Recognition of a tRNA methyltransferase surface by a minibinder

The surface covered by the binder lay on tRNA (adenine(22)-N(1))-methyltransferase from Mycoplasma feriruminatoris. There, strands displayed a patch of aromatic side chains, bordered by charged residues, loops and a helix. All structures and binding changes described here were predictions of a computational model rather than experimental observations.

Target sequence: MLSFRLTQVANLINNTTTIADIGTDHAYLPIYLIKNNKAKLVYACDINQKPLKIANNNVKKFGLENQIFTILSDGLEFVKNKEILDIDYVTICGLGSQTILEILKNDHKKIKNYLICSNTSIKNLRLWAIKNNYLIKKEMFIFEDNRYYWLIEINKNKNLIS

Starting binder, 93 residues: DDDDDLSDEEKRKKVRKLLKKFIKKKKKLKKKYGDLDVDEIDVDDLTDKHVDDISVMVKSVRQYLESDRNDSPEEKAEVLEELIAMAKRYLAQ

This is the structural model for those sequences.
Amino acid sequence: MLSFRLTQVANLINNTTTIADIGTDHAYLPIYLIKNNKAKLVYACDINQKPLKIANNNVKKFGLENQIFTILSDGLEFVKNKEILDIDYVTICGLGSQTILEILKNDHKKIKNYLICSNTSIKNLRLWAIKNNYLIKKEMFIFEDNRYYWLIEINKNKNLIS
Amino acid sequence: DDDDDLSDEEKRKKVRKLLKKFIKKKKKLKKKYGDLDVDEIDVDDLTDKHVDDISVMVKSVRQYLESDRNDSPEEKAEVLEELIAMAKRYLAQ
């Protein structure tokens, strides 16, 4: 049902309220997160209308339209809208790291963490996190079905121990 | 034959051997060489938690390198470089 790489992403999400899934496609990750009590609310975002229409139909099919909100957005542009809540995790999966870096140009203070599963090397994403003084909490290399992915968890939290 | 039942010392030994092999393979794949030396990654200086994380990674990288993929030497070297960089980052913590 959910792919191995997306299951690995979901397994890193615990005790959270609000998620934004960028490039949500058919909303399988958002649906999994809600059904497994890993999130209470998900913004399911895609730049393309066609996959987003399918995502909305899937959300309705599972009766989750009060917990999963489909949003047409160019990456993170929707986050600046005042009605958008603080976001515990932004998930970005199924994209190359250069495309992901373009999305991160609209990084916003509402966003606490990123969970990124990249189809290509994450060296530029690692450098981005370091340049911004963010914590790289987890890195994984995933090889399955003759494909590889890099997973990186970036924490923007200012949990200073005083 | 899964590695799940290995003792902590056996796991460290296997990780050490695989990291050395990967560093040598990276050097062969990319003539333009970075400053990484084989001895820079001392597995004994890693915490047990970091060794566990690296052990999972080296298994996945080995599976990648042993696969039927027809990736270029440069692409394979990039994957090895990323794994080595991760291990070095854990040593700095």

At the outset, binder residues Val61, Tyr64 and Val79 rested on the patch formed by target Phe141, Phe143 and Tyr148. Binder Asp53, Glu82 and Arg89 formed salt bridges with target Lys138, Arg126 and Glu139, respectively. Each candidate was made from the current lead and compared with it. Throughout, residues numbered above 100 belong to the target and the others to the binder.

1. Proline in place of Met57 was expected to enhance affinity, and this candidate became the current lead. The loop methionine had lain against target Glu139, Met140 and Phe141, whereas proline touched only Met140. Reduced contact did not explain the gain, but the proline ring may have restrained the loop in a useful shape.

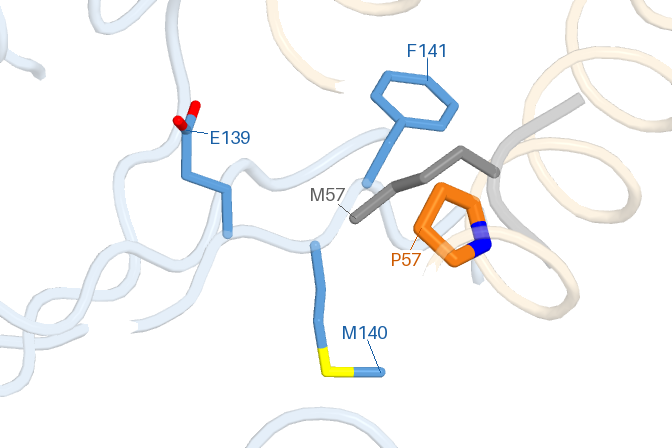
Proline (orange) in place of binder Met57 (gray), with target Glu139, Met140 and Phe141 in blue. Dashes in these pictures mark polar contacts in a single prediction; the text follows the consensus of the predictions, so the two can differ.

2. Glutamate in place of Lys76 was strongly disfavored by the calculation. This lysine in helix 4 had no persistent contact with the target, yet after the charge reversal the binder could not be placed with confidence. Direct contacts offered no explanation.

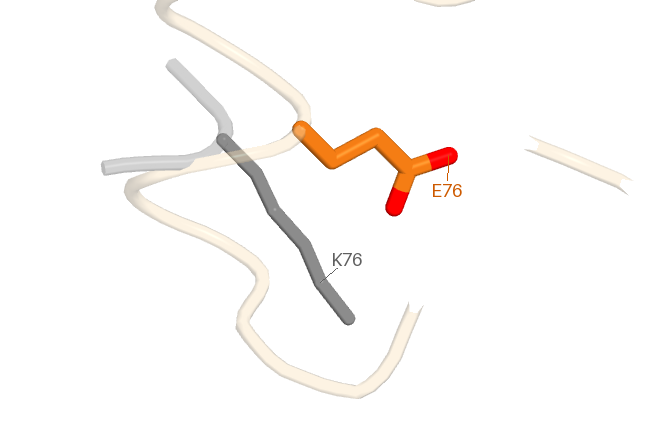
Glutamate in place of Lys76, with no target residue near enough to be drawn.

3. Aspartate in place of His50 was expected to reduce affinity. Neither residue engaged the target steadily from this loop position. Elsewhere, binder Glu82 came near the like charge of target Glu139, and binder Arg89 lost its packing against Arg126, suggesting an indirect penalty.

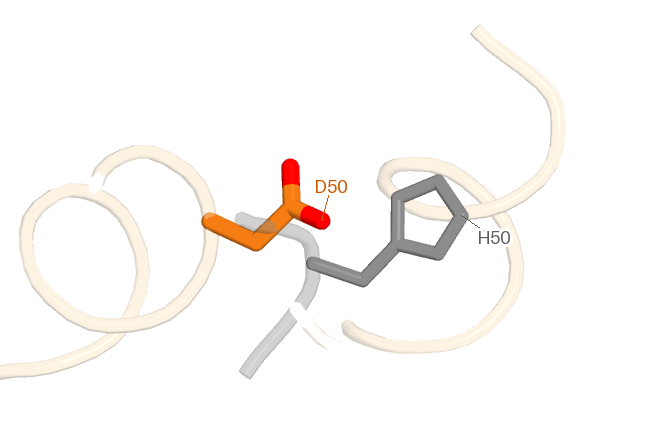
Aspartate in place of His50, with no target residue within drawing range.

4. The calculation disfavored asparagine in place of Arg69. The loop arginine had stretched across target Phe143, Asn146 and Tyr148 and hydrogen-bonded to the Asn146 backbone. Asparagine kept that bond but exchanged the aromatic rings for Arg147, while the binder shifted and its Ser60 left Phe141 and Ile142. The shorter side chain probably could not cover this end of the aromatic patch.

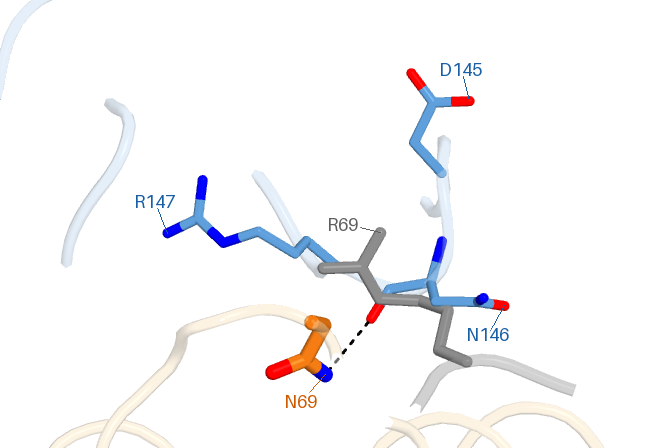
Asparagine in place of Arg69 near target Asp145, Asn146 and Arg147, with the earlier binder superimposed on the new pose.

5. With glycine in place of Ser60, affinity was expected to fall. From helix 3, serine had hydrogen-bonded to the backbone of target Phe141 and fitted against Phe141, Ile142 and Phe143. Glycine only grazed the two phenylalanines. A new hydrogen bond from binder Asp68 to Asn146 apparently did not compensate, and glycine may also have loosened the helix.

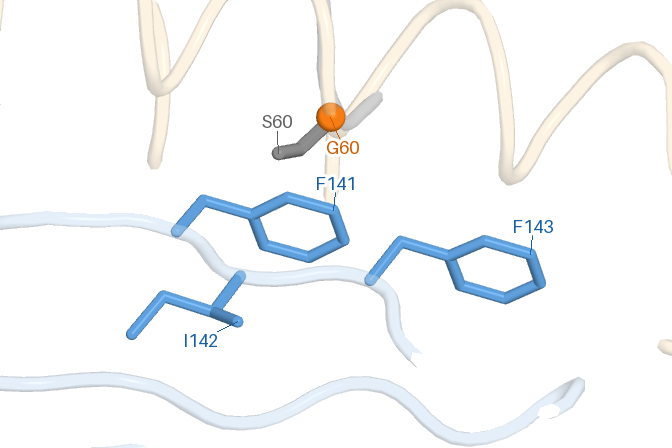
Glycine in place of Ser60, beside target Phe141, Ile142 and Phe143.

6. Arginine in place of Glu82 was expected to reduce affinity sharply. The glutamate, in helix 4, had formed a salt bridge with target Arg126 and rested against Lys123 and Trp150. The candidate had no reliable binding arrangement, plausibly because a positive side chain now faced two positive target residues.

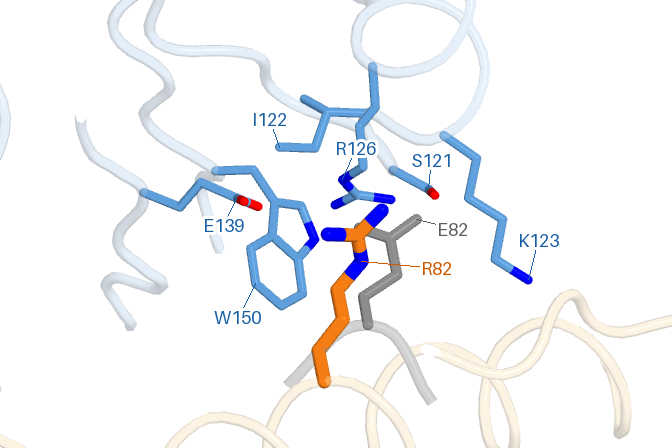
Arginine in place of Glu82, overlaid on the earlier pose, among target residues including Lys123, Arg126 and Trp150.

7. Aspartate in place of Ser55, together with lysine in place of Glu66, was favored by the calculation, and both mutations entered the current lead. Neither original residue had a steady target partner. Asp55, in the loop, merely brushed Glu139 and Met140, and Lys66, in helix 3, remained unengaged. The binder shifted, however: its Asp39 formed a salt bridge with target Lys123, Leu46 met Arg126, and Val51 met Ile136, while Val56 left Met140 and Ser60 lost its hydrogen bond to Phe141. The new placement may have supplied the gain, which could not be assigned to either mutation alone.

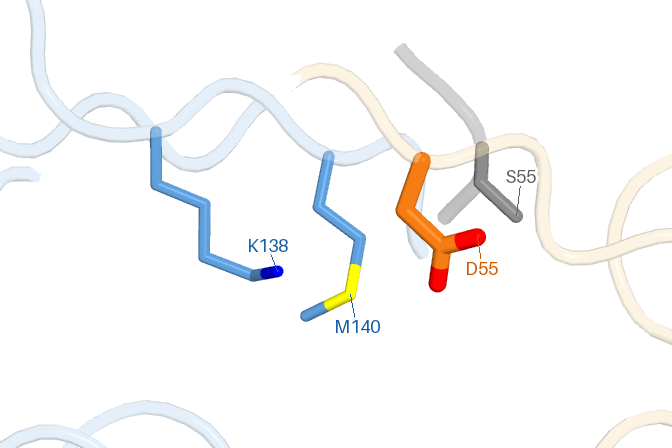
Aspartate in place of Ser55 near target Lys138 and Met140, with the earlier binder superimposed on the new pose.

8. Aspartate in place of His50, made in this new background, left predicted affinity about the same and was not retained. Histidine now lay against target Ile130 and shared a backbone hydrogen bond with Ile136. Aspartate preserved both interactions, so neither seemed to require the histidine ring.

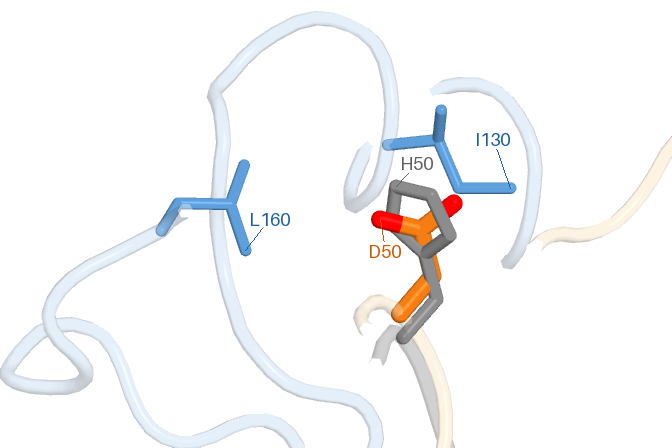
Aspartate in place of His50, with target Ile130 and Leu160.

9. Tryptophan in place of Leu83 was disfavored by the calculation. Leucine, in helix 4, had touched both target Phe141 and Trp150, but tryptophan reached only Phe141. Binder Glu78 and Met86 gained contacts, while the salt bridge from Asp39 to Lys123 disappeared. The bulky ring probably fitted this aromatic pair less well.

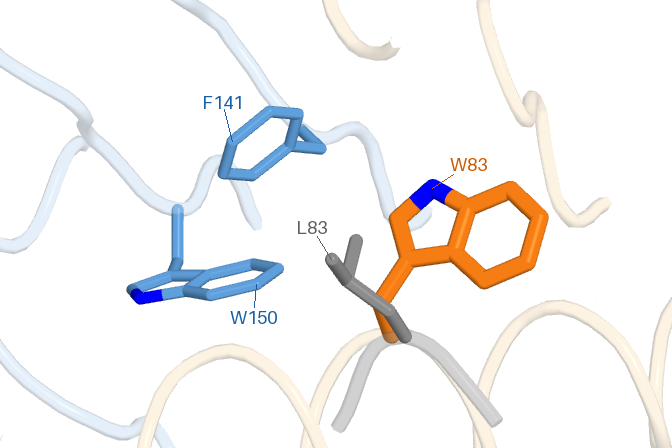
Tryptophan in place of Leu83, facing target Phe141 and Trp150.

10. Isoleucine in place of Leu83 was expected to reduce affinity. Contact with target Trp150 was again lost, and binder Asp53 gave up its bonds to Lys137, Lys138 and Glu139. Because isoleucine matches leucine in size but branches nearer the backbone, shape appeared to matter here in addition to hydrophobicity.

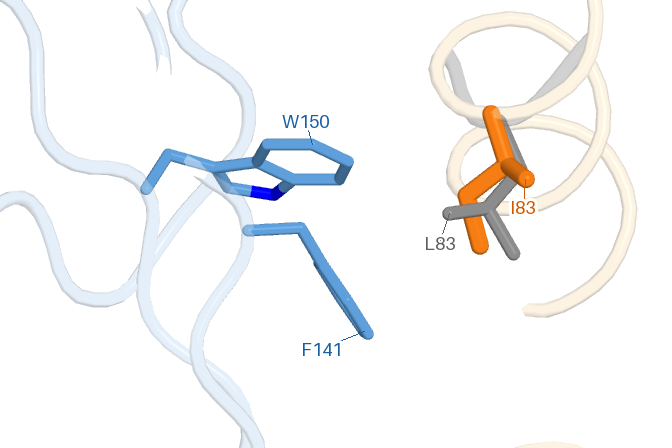
Isoleucine in place of Leu83, facing target Phe141 and Trp150.

11. Methionine in place of Pro57, combined with asparagine in place of Arg89, was disfavored by the calculation. Position 57 traded target Phe141 for Met140. In helix 4, asparagine removed a like-charge approach to Arg126 but replaced the Glu139 salt bridge with a hydrogen bond. The binder shifted and lost the contacts that Asp39, Leu46 and Val51 had acquired in candidate 7. Either mutation, or both, could have been responsible.

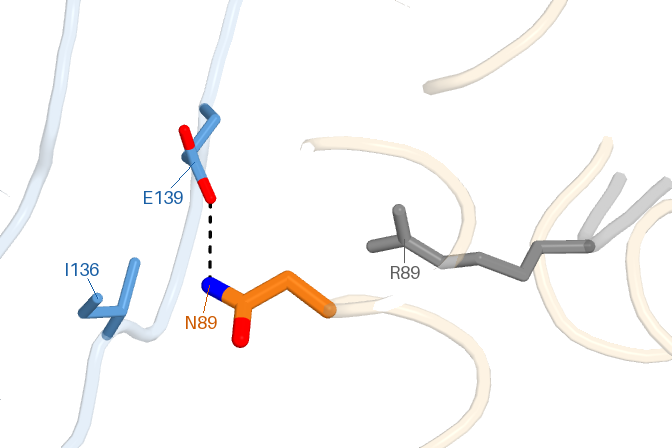
Asparagine in place of Arg89 near target Ile136 and Glu139, with the earlier binder superimposed on the new pose.

12. Serine in place of Asp53 was neither favored nor disfavored, and the current lead stood. The loop aspartate had made backbone hydrogen bonds with target Lys137 and Glu139 and a salt bridge with Lys138. Serine kept only the bond to Lys137, which suggested that the salt bridge brought little net benefit.

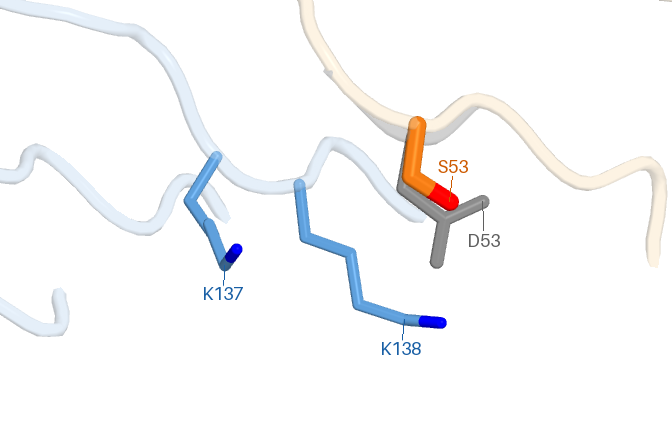
Serine in place of Asp53, beside target Lys137 and Lys138.

13. Isoleucine in place of Val79 made little difference to predicted affinity and was not carried forward. Both side chains met target Tyr148 from helix 4. Gains elsewhere, including a hydrogen bond from binder Glu75 to Tyr148, may have balanced losses at binder Asp53 and Tyr64.

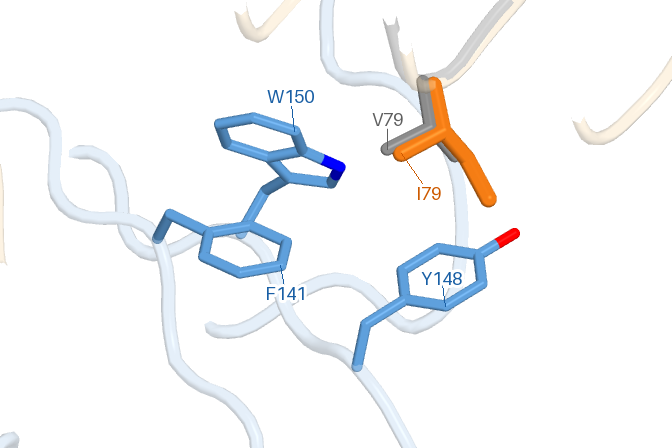
Isoleucine in place of Val79, with target Phe141, Tyr148 and Trp150.

14. Lysine in place of Asp53 was expected to enhance affinity, and the candidate became the current lead. Lysine surrendered the aspartate's bonds and found no lasting partner of its own. Nearby, binder Lys49 gained a backbone hydrogen bond with target Ile136, and His50 settled against Ile136 and hydrogen-bonded to Glu139, although Val51 and Ile54 lost some packing. The benefit probably came from this rearrangement, perhaps encouraged by repulsion from target Lys137 and Lys138.

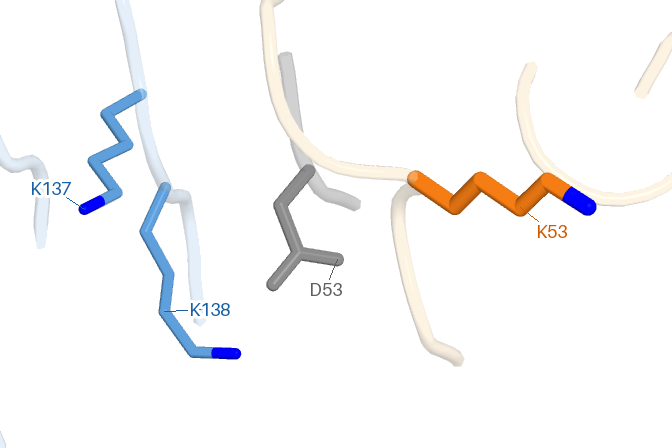
Lysine in place of Asp53, beside target Lys137 and Lys138.

15. Aspartate in place of His50, now in the lead carrying Lys53, was heavily disfavored by the calculation. Histidine had nestled against target Ile136 and Glu139, hydrogen-bonding to the latter, whereas aspartate held neither. Binder Asp39, Leu46 and Lys49 also lost contacts, despite gains at Asp55 and Ser60. With position 50 now facing a glutamate, charge repulsion may explain why a mutation tolerated in candidate 8 became so costly.

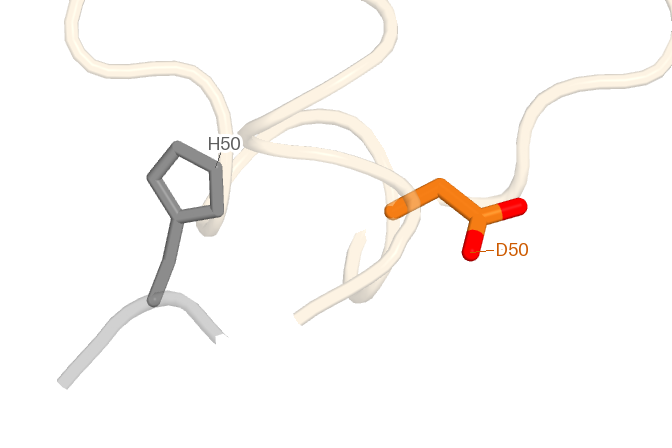
Aspartate in place of His50, with the earlier binder superimposed on the new pose and no target residue near enough to be drawn.

16. Valine in place of Ile54 was expected to reduce affinity. Both loop residues made only glancing contact with target Glu139. However, binder Lys49 and His50 lost the interactions gained in candidate 14, and His50 returned to Ile130. The larger isoleucine may therefore have supported the loop's arrangement.

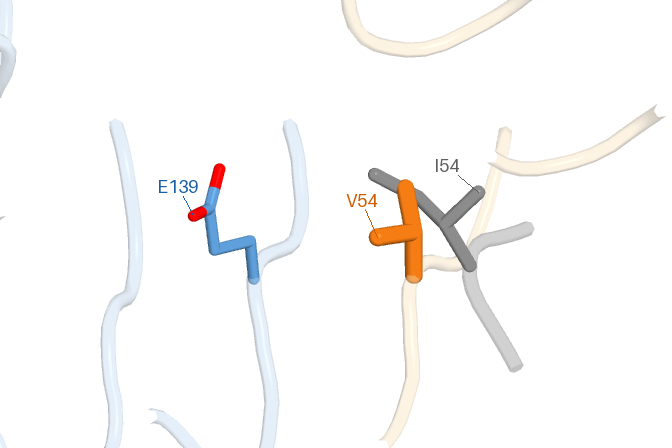
Valine in place of Ile54, near target Glu139.

The best design overall was candidate 14, which the calculation strongly favored over the starting binder and whose interface was predicted with confidence. It carried lysine in place of Asp53, aspartate in place of Ser55, proline in place of Met57 and lysine in place of Glu66.

Final binder: DDDDDLSDEEKRKKVRKLLKKFIKKKKKLKKKYGDLDVDEIDVDDLTDKHVDKIDVPVKSVRQYLKSDRNDSPEEKAEVLEELIAMAKRYLAQ

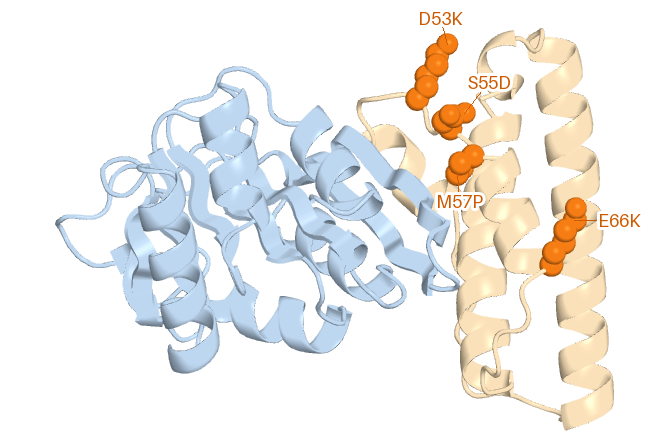
The final complex, with the target in pale blue, the binder in pale orange and the side chains that differ from the start as orange spheres.

The predictions favored a binder that covered the target's aromatic patch with closely fitting side chains. Pro57, Ser60, Val61 and Met86 met Phe141, Val79 met Tyr148, and Tyr64 spanned Phe141, Phe143 and Tyr148. Leucine at 83 reached both Phe141 and Trp150, and a long arginine at 69 covered the patch's edge. Around this core, the preferred design offered complementary charges: Glu82 to target Arg126, Asp39 to Lys123 and Arg89 to Glu139, although the last two were never tested alone. It also paired its backbone with target Ile136 and Lys137 and presented His50 to Glu139, apparently aided by Lys53 and Ile54.

The predictions weighed most heavily against charge reversal at binder positions 76 and 82, and against aspartate at 50 once that position faced Glu139. They also disfavored shortening the side chains at 54, 60 and 69, and placing a bulkier or differently branched residue at 83.